Engineer: A phenylalanine on a target helix sits at the heart of this site, ringed by binder side chains. The target is a sulfurtransferase from a Paracoccaceae bacterium, and the binder is a 92-residue minibinder.

The target sequence: MGNASGFCVTEALPQEAWSELSSRQSACLVDVRTKEEWTFVGVPNLESLGKKVIFVEWQEYPRMSYNPSFVDRLMEEIGEQPVDDLYFICRSGVRSMEAAHVVSSHLSSLGKKIRCVNVAEGFEGTLNMEKHRGGHSGWKARNLAWYQY

The starting design: GEEKIEKLKEELKEKLKEKFKEKLKEELKDNPEKFKKYEKLFDLKLDKLDAVLKMYIREYSPGLSIDEKVKYMIEQSPGIISIENVEKFNYE

Analyst: That residue is Phe40, and the binder's Val52, Met55, Tyr56, Tyr60, Met73 and Ser77 surround it. Every structure and mutation effect here comes from computational prediction, not measurement.

Engineer: What does A51L+N85K do to the starting design?

Analyst: Predicted binding is improved, making this the running best. On binder helix 2, Leu51 keeps alanine's contact with target Glu36 and also reaches Pro62. On helix 4, Asn85 only grazes target Tyr149, whereas Lys85 rests against it and hydrogen-bonds to the Gln148 backbone. Longer reach may help, but neither mutation can take sole credit.

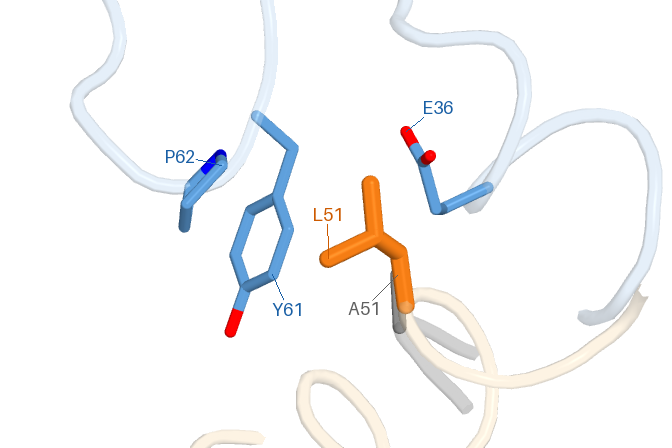
A51L is shown with target Glu36, Tyr61 and Pro62, the old side chain gray, the new one orange and target residues blue. Here and below, any dashes link polar atoms that lie close in one sampled model; a bond that most other predictions lack is treated as absent in the text.

Engineer: How about M55W+E59Q?

Analyst: The pair is predicted to be strongly deleterious, leaving no reliable placement for the binder. In the running best, Met55 nestles among target Glu36, Glu37, Phe40 and Tyr61, while Glu59 forms a salt bridge with target Arg91. Added bulk, lost charge or both could be responsible.

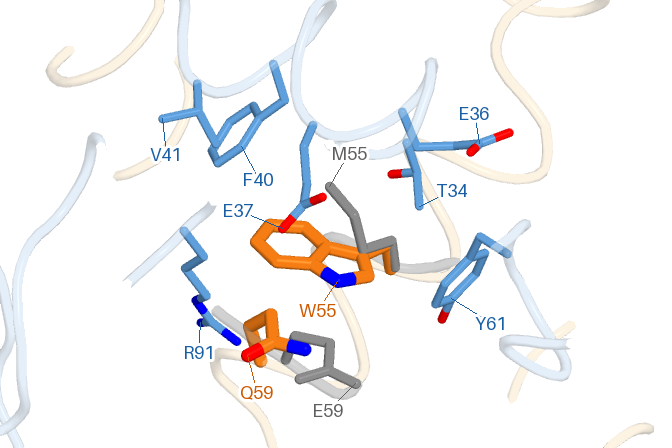
M55W+E59Q is overlaid on the earlier pose, with target Glu36, Glu37, Phe40, Tyr61 and Arg91.

Engineer: And K45E, also on helix 2?

Analyst: Predicted binding is sharply reduced, and the docking becomes uncertain. Binder Lys45 has no consistent target partner, so contacts don't explain the cost of reversing its charge.

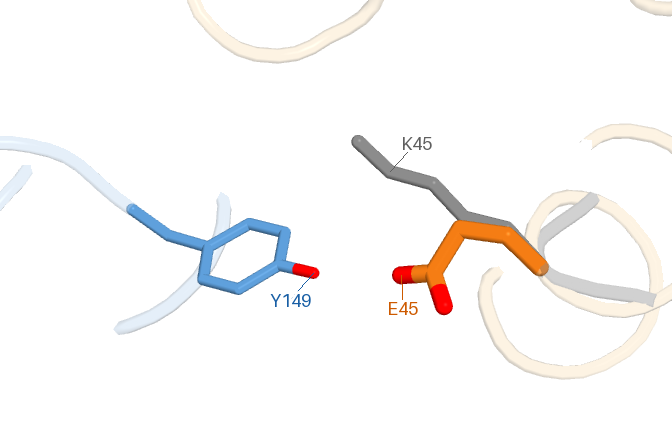
K45E is overlaid on the earlier pose, with target Tyr149.

Engineer: What happens with E59N+P78E?

Analyst: The modelled interaction gets much weaker, with no dependable arrangement. Asn59 cannot keep the salt bridge to target Arg91, and replacing binder Pro78, which just brushes target Gln148, may loosen its loop. This variant cannot separate the two effects.

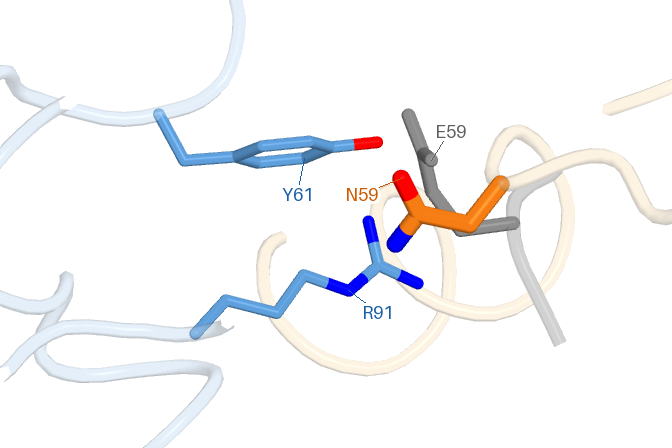
E59N is overlaid on the earlier pose, with target Tyr61 and Arg91.

Engineer: What about L51N?

Analyst: It is predicted to be beneficial and is carried forward. Asn51 still meets target Glu36 but exchanges Pro62 for Tyr61. A polar amide may sit comfortably beside the glutamate, though the contacts don't fully explain the gain, especially as binder Lys85 loses its hydrogen bond to target Gln148.

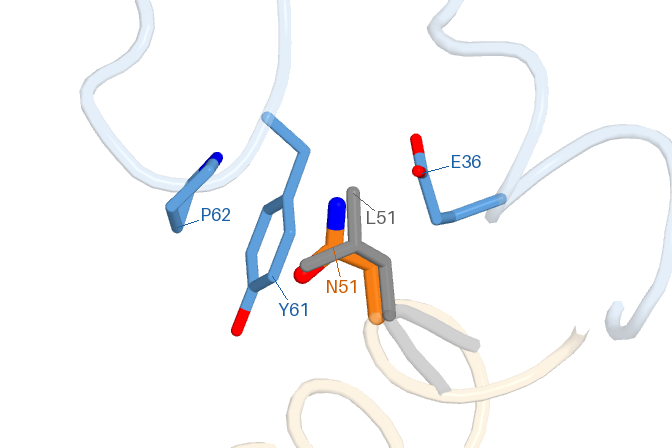
L51N appears with target Glu36, Tyr61 and Pro62.

Engineer: How does Y60I fare?

Analyst: Predicted binding falls steeply, and the binder cannot be placed with confidence. Tyr60, on helix 2, lies against target Phe40, Val41 and Glu124 and hydrogen-bonds to that glutamate. Isoleucine has neither the ring nor the hydroxyl, so it probably cannot serve this partly oily, partly charged patch.

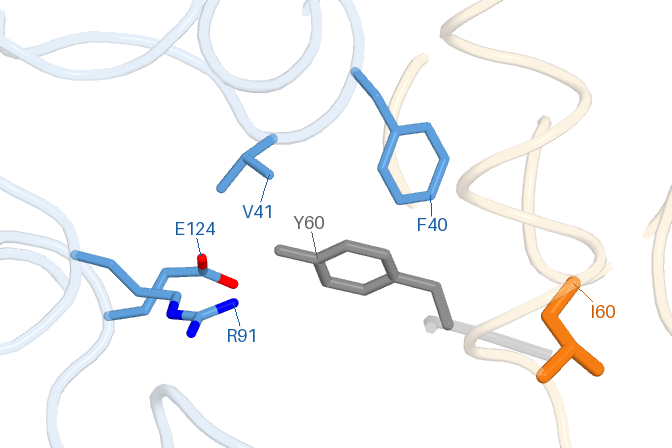
Y60I is superimposed on the earlier pose, with target Phe40, Val41, Arg91 and Glu124.

Engineer: And P78I, in the binder's loop?

Analyst: It is predicted to be highly deleterious, with no trustworthy complex. Pro78's faint contact with target Gln148 hardly accounts for that. Proline restricts the backbone, so it may shape the loop that brings binder Ser77 to target Phe40.

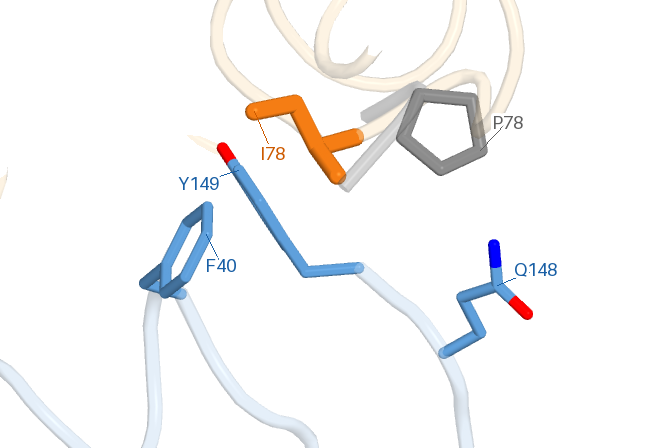
P78I is superimposed on the earlier pose, with target Phe40, Gln148 and Tyr149.

Engineer: What does M55W do alone?

Analyst: The modelled interaction gets weaker. Trp55 keeps methionine's neighbours but loses its backbone hydrogen bond to target Tyr61. Binder Asn51 also loses Tyr61, while binder Glu59 leans on that tyrosine and gives up its salt bridge to Arg91. The rigid indole seems to disturb a fit that flexible methionine allows.

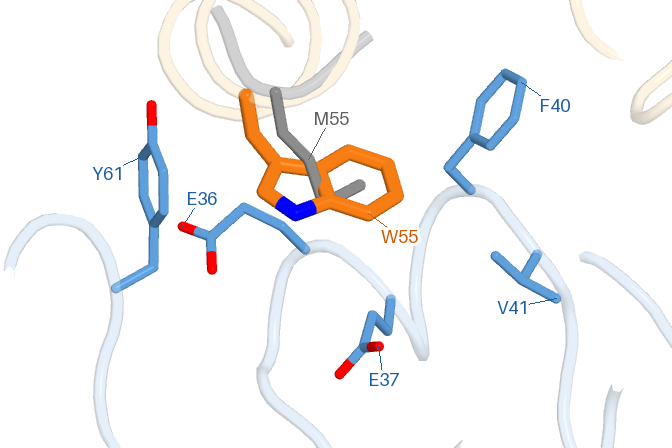
M55W appears with target Glu36, Glu37, Phe40, Val41 and Tyr61.

Engineer: What comes of S77N?

Analyst: The modelled interaction gets stronger, giving a new running best. Ser77 simply touches target Phe40, while Asn77 also hydrogen-bonds to its backbone and contacts Gln148, plausibly because the amide reaches farther. Elsewhere in the binder, Val52 gains a Phe40 contact, Gln76 loses one, and Lys85 recovers its hydrogen bond to Gln148.

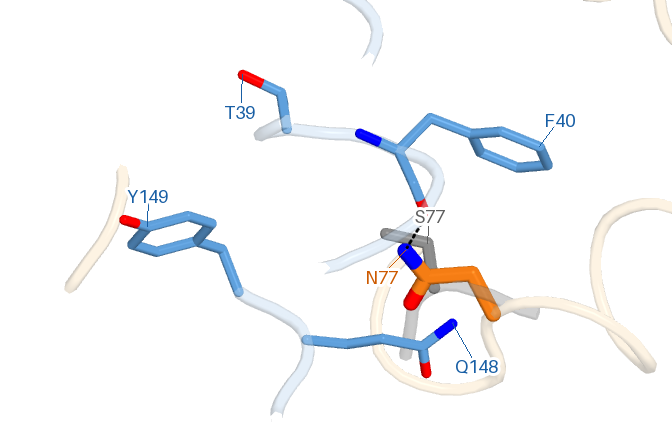
S77N appears with target Thr39, Phe40, Gln148 and Tyr149.

Engineer: How about R58P?

Analyst: Predicted binding is greatly reduced, and the binder's position becomes unclear. Arg58 hydrogen-bonds to target Tyr61. Proline removes that side chain and probably distorts helix 2, since it lacks the backbone amide hydrogen a helix relies on.

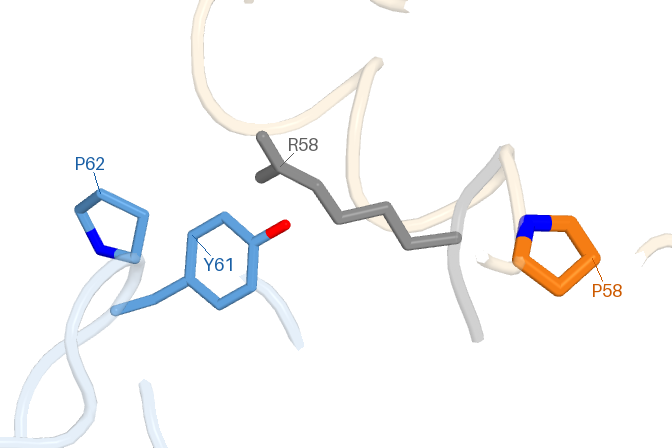
R58P is laid onto the earlier pose, with target Tyr61 and Pro62.

Engineer: And K54P?

Analyst: This is predicted to be severely deleterious, with no convincing docking. Lys54 only skims target Tyr61, so disruption of helix 2 is a likelier cause than the lost contact.

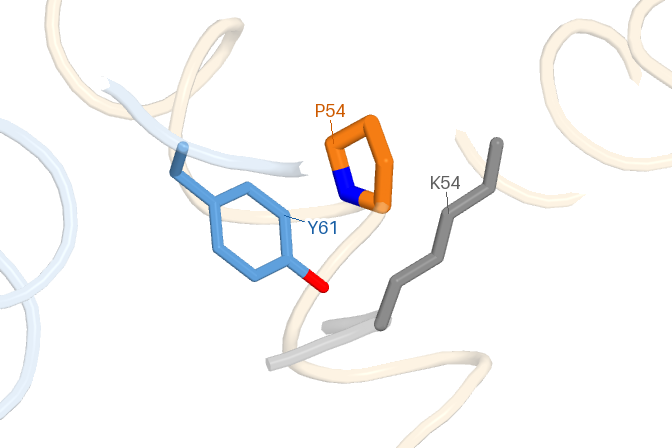
K54P appears with target Tyr61.

Engineer: What about N51L+K54E?

Analyst: Predicted binding is essentially unchanged, so the running best keeps Asn51 and Lys54. Leu51 holds target Glu36 but loses Tyr61, which Glu54 skims just as lysine does. Position 54 apparently tolerates another helix-friendly residue, although the two mutations could offset each other.

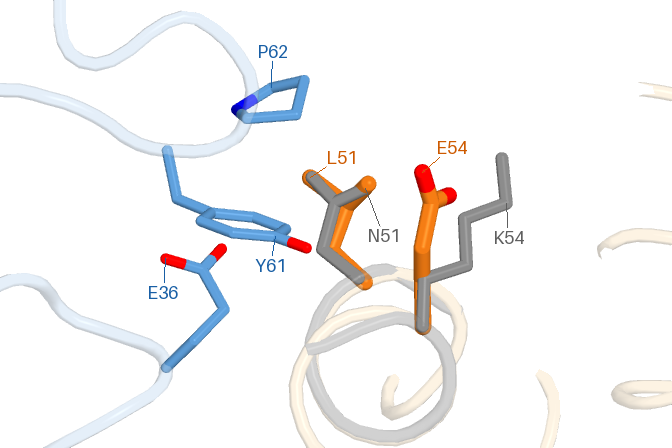
N51L+K54E appears with target Glu36, Tyr61 and Pro62.

Engineer: And N51L+Y56I?

Analyst: The modelled interaction becomes far weaker, without a credible bound arrangement. In the running best, Asn51 touches target Glu36 and Tyr61, and Tyr56 lies against Phe40. Since Leu51 is tolerated in other variants, suspicion falls on losing the aromatic ring at 56, though that mutation is not isolated.

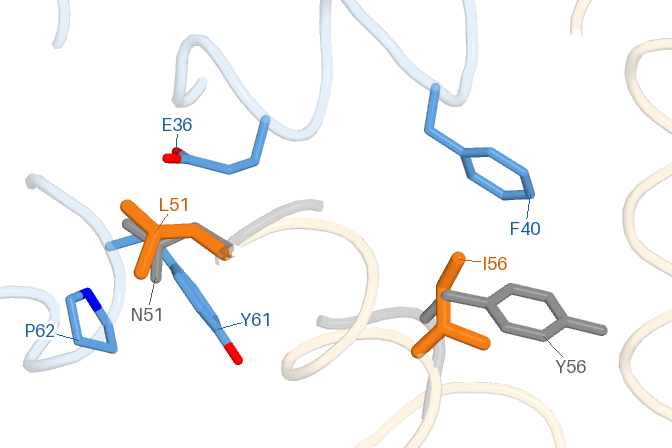
N51L+Y56I is laid onto the earlier pose, with target Glu36, Phe40, Tyr61 and Pro62.

Engineer: What does Y72F+N77D do?

Analyst: Predicted binding drops heavily, leaving the complex ill defined. Tyr72, on binder helix 3, contacts target His132, and phenylalanine removes its hydroxyl. Asp77 adds charge and lacks the amide that Asn77 probably uses to bond to the target's Phe40 backbone. Either change could matter.

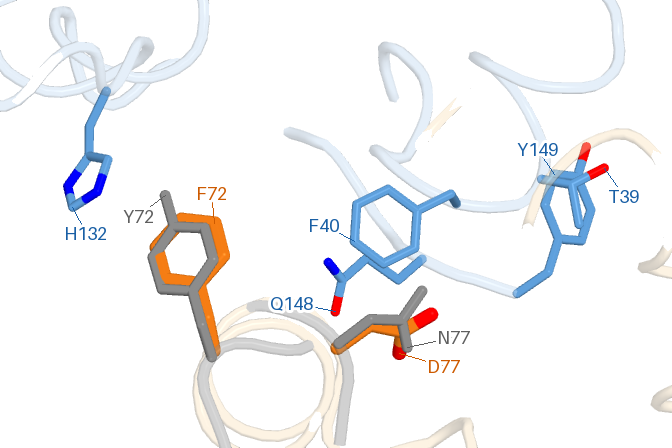
Y72F+N77D is laid onto the earlier pose, with target Thr39, Phe40, His132, Gln148 and Tyr149.

Engineer: How does P78N fare?

Analyst: It is predicted to be very deleterious, and placement is again unreliable. Pro78 has only a glancing contact with target Gln148, yet polar and hydrophobic replacements both fare badly, which points to its backbone geometry.

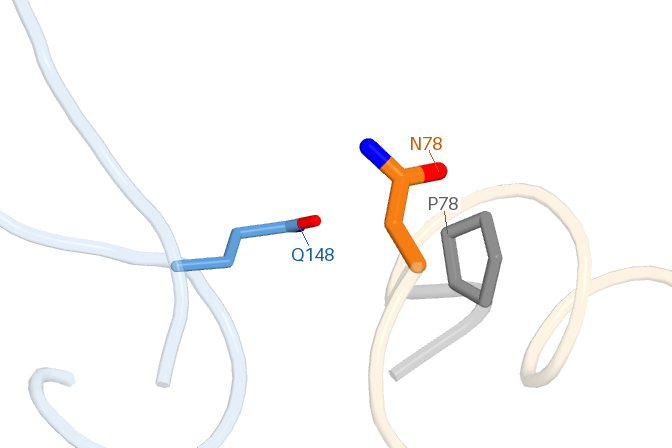
P78N is overlaid on the earlier pose, with target Gln148.

Engineer: What about N51T+E59Q?

Analyst: Predicted binding is much reduced, with no clear binding mode. Branched threonine may suit the helix less well where Asn51 meets target Glu36 and Tyr61, and Gln59 lacks the charge to pair with target Arg91. Every variant replacing Glu59 does poorly, which suggests the salt bridge matters, but each carries a second mutation.

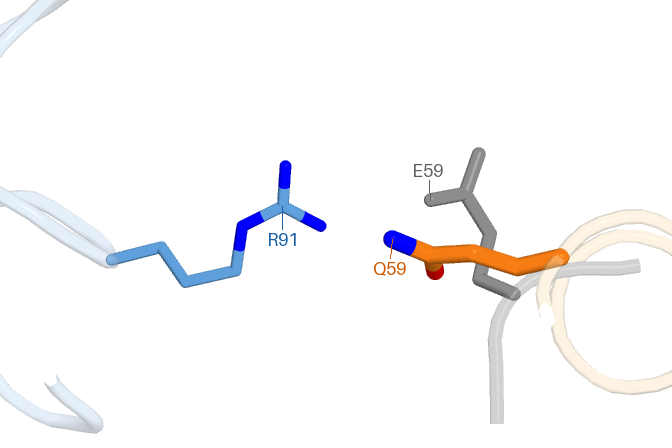
E59Q is overlaid on the earlier pose, with target Arg91.

Engineer: Which design is best overall?

Analyst: The one carrying A51N+S77N+N85K. Its predicted binding is greatly improved over the start, and its interface is modelled with confidence.

Its sequence: GEEKIEKLKEELKEKLKEKFKEKLKEELKDNPEKFKKYEKLFDLKLDKLDNVLKMYIREYSPGLSIDEKVKYMIEQNPGIISIEKVEKFNYE

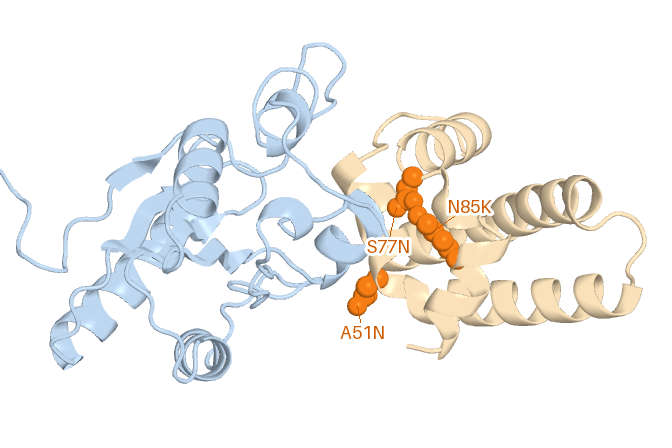
The whole final complex shows the target in pale blue, the binder in pale orange and side chains that differ from the start as orange spheres.

Engineer: So what does this target want from a binder?

Analyst: The predictions favor a hydrophobic collar around target Phe40, made of Val52, flexible Met55, Met73 and the aromatic Tyr56 and Tyr60. Around it they favor matched polar groups: an acid at 59 for target Arg91, Tyr60's hydroxyl for Glu124, Arg58 for Tyr61, an amide at 77 for the Phe40 backbone, and Gln76 and Lys85 for Gln148. Binder Tyr72 covers target His132, and position 51 accepts leucine, though asparagine does better in the direct comparison.

They disfavor proline within helix 2, replacing Pro78, tryptophan at 55, isoleucine at 60 and charge reversal at 45. On the less certain evidence of paired mutations, they also argue against neutralizing Glu59, removing the ring at 56, or combining Phe72 with Asp77.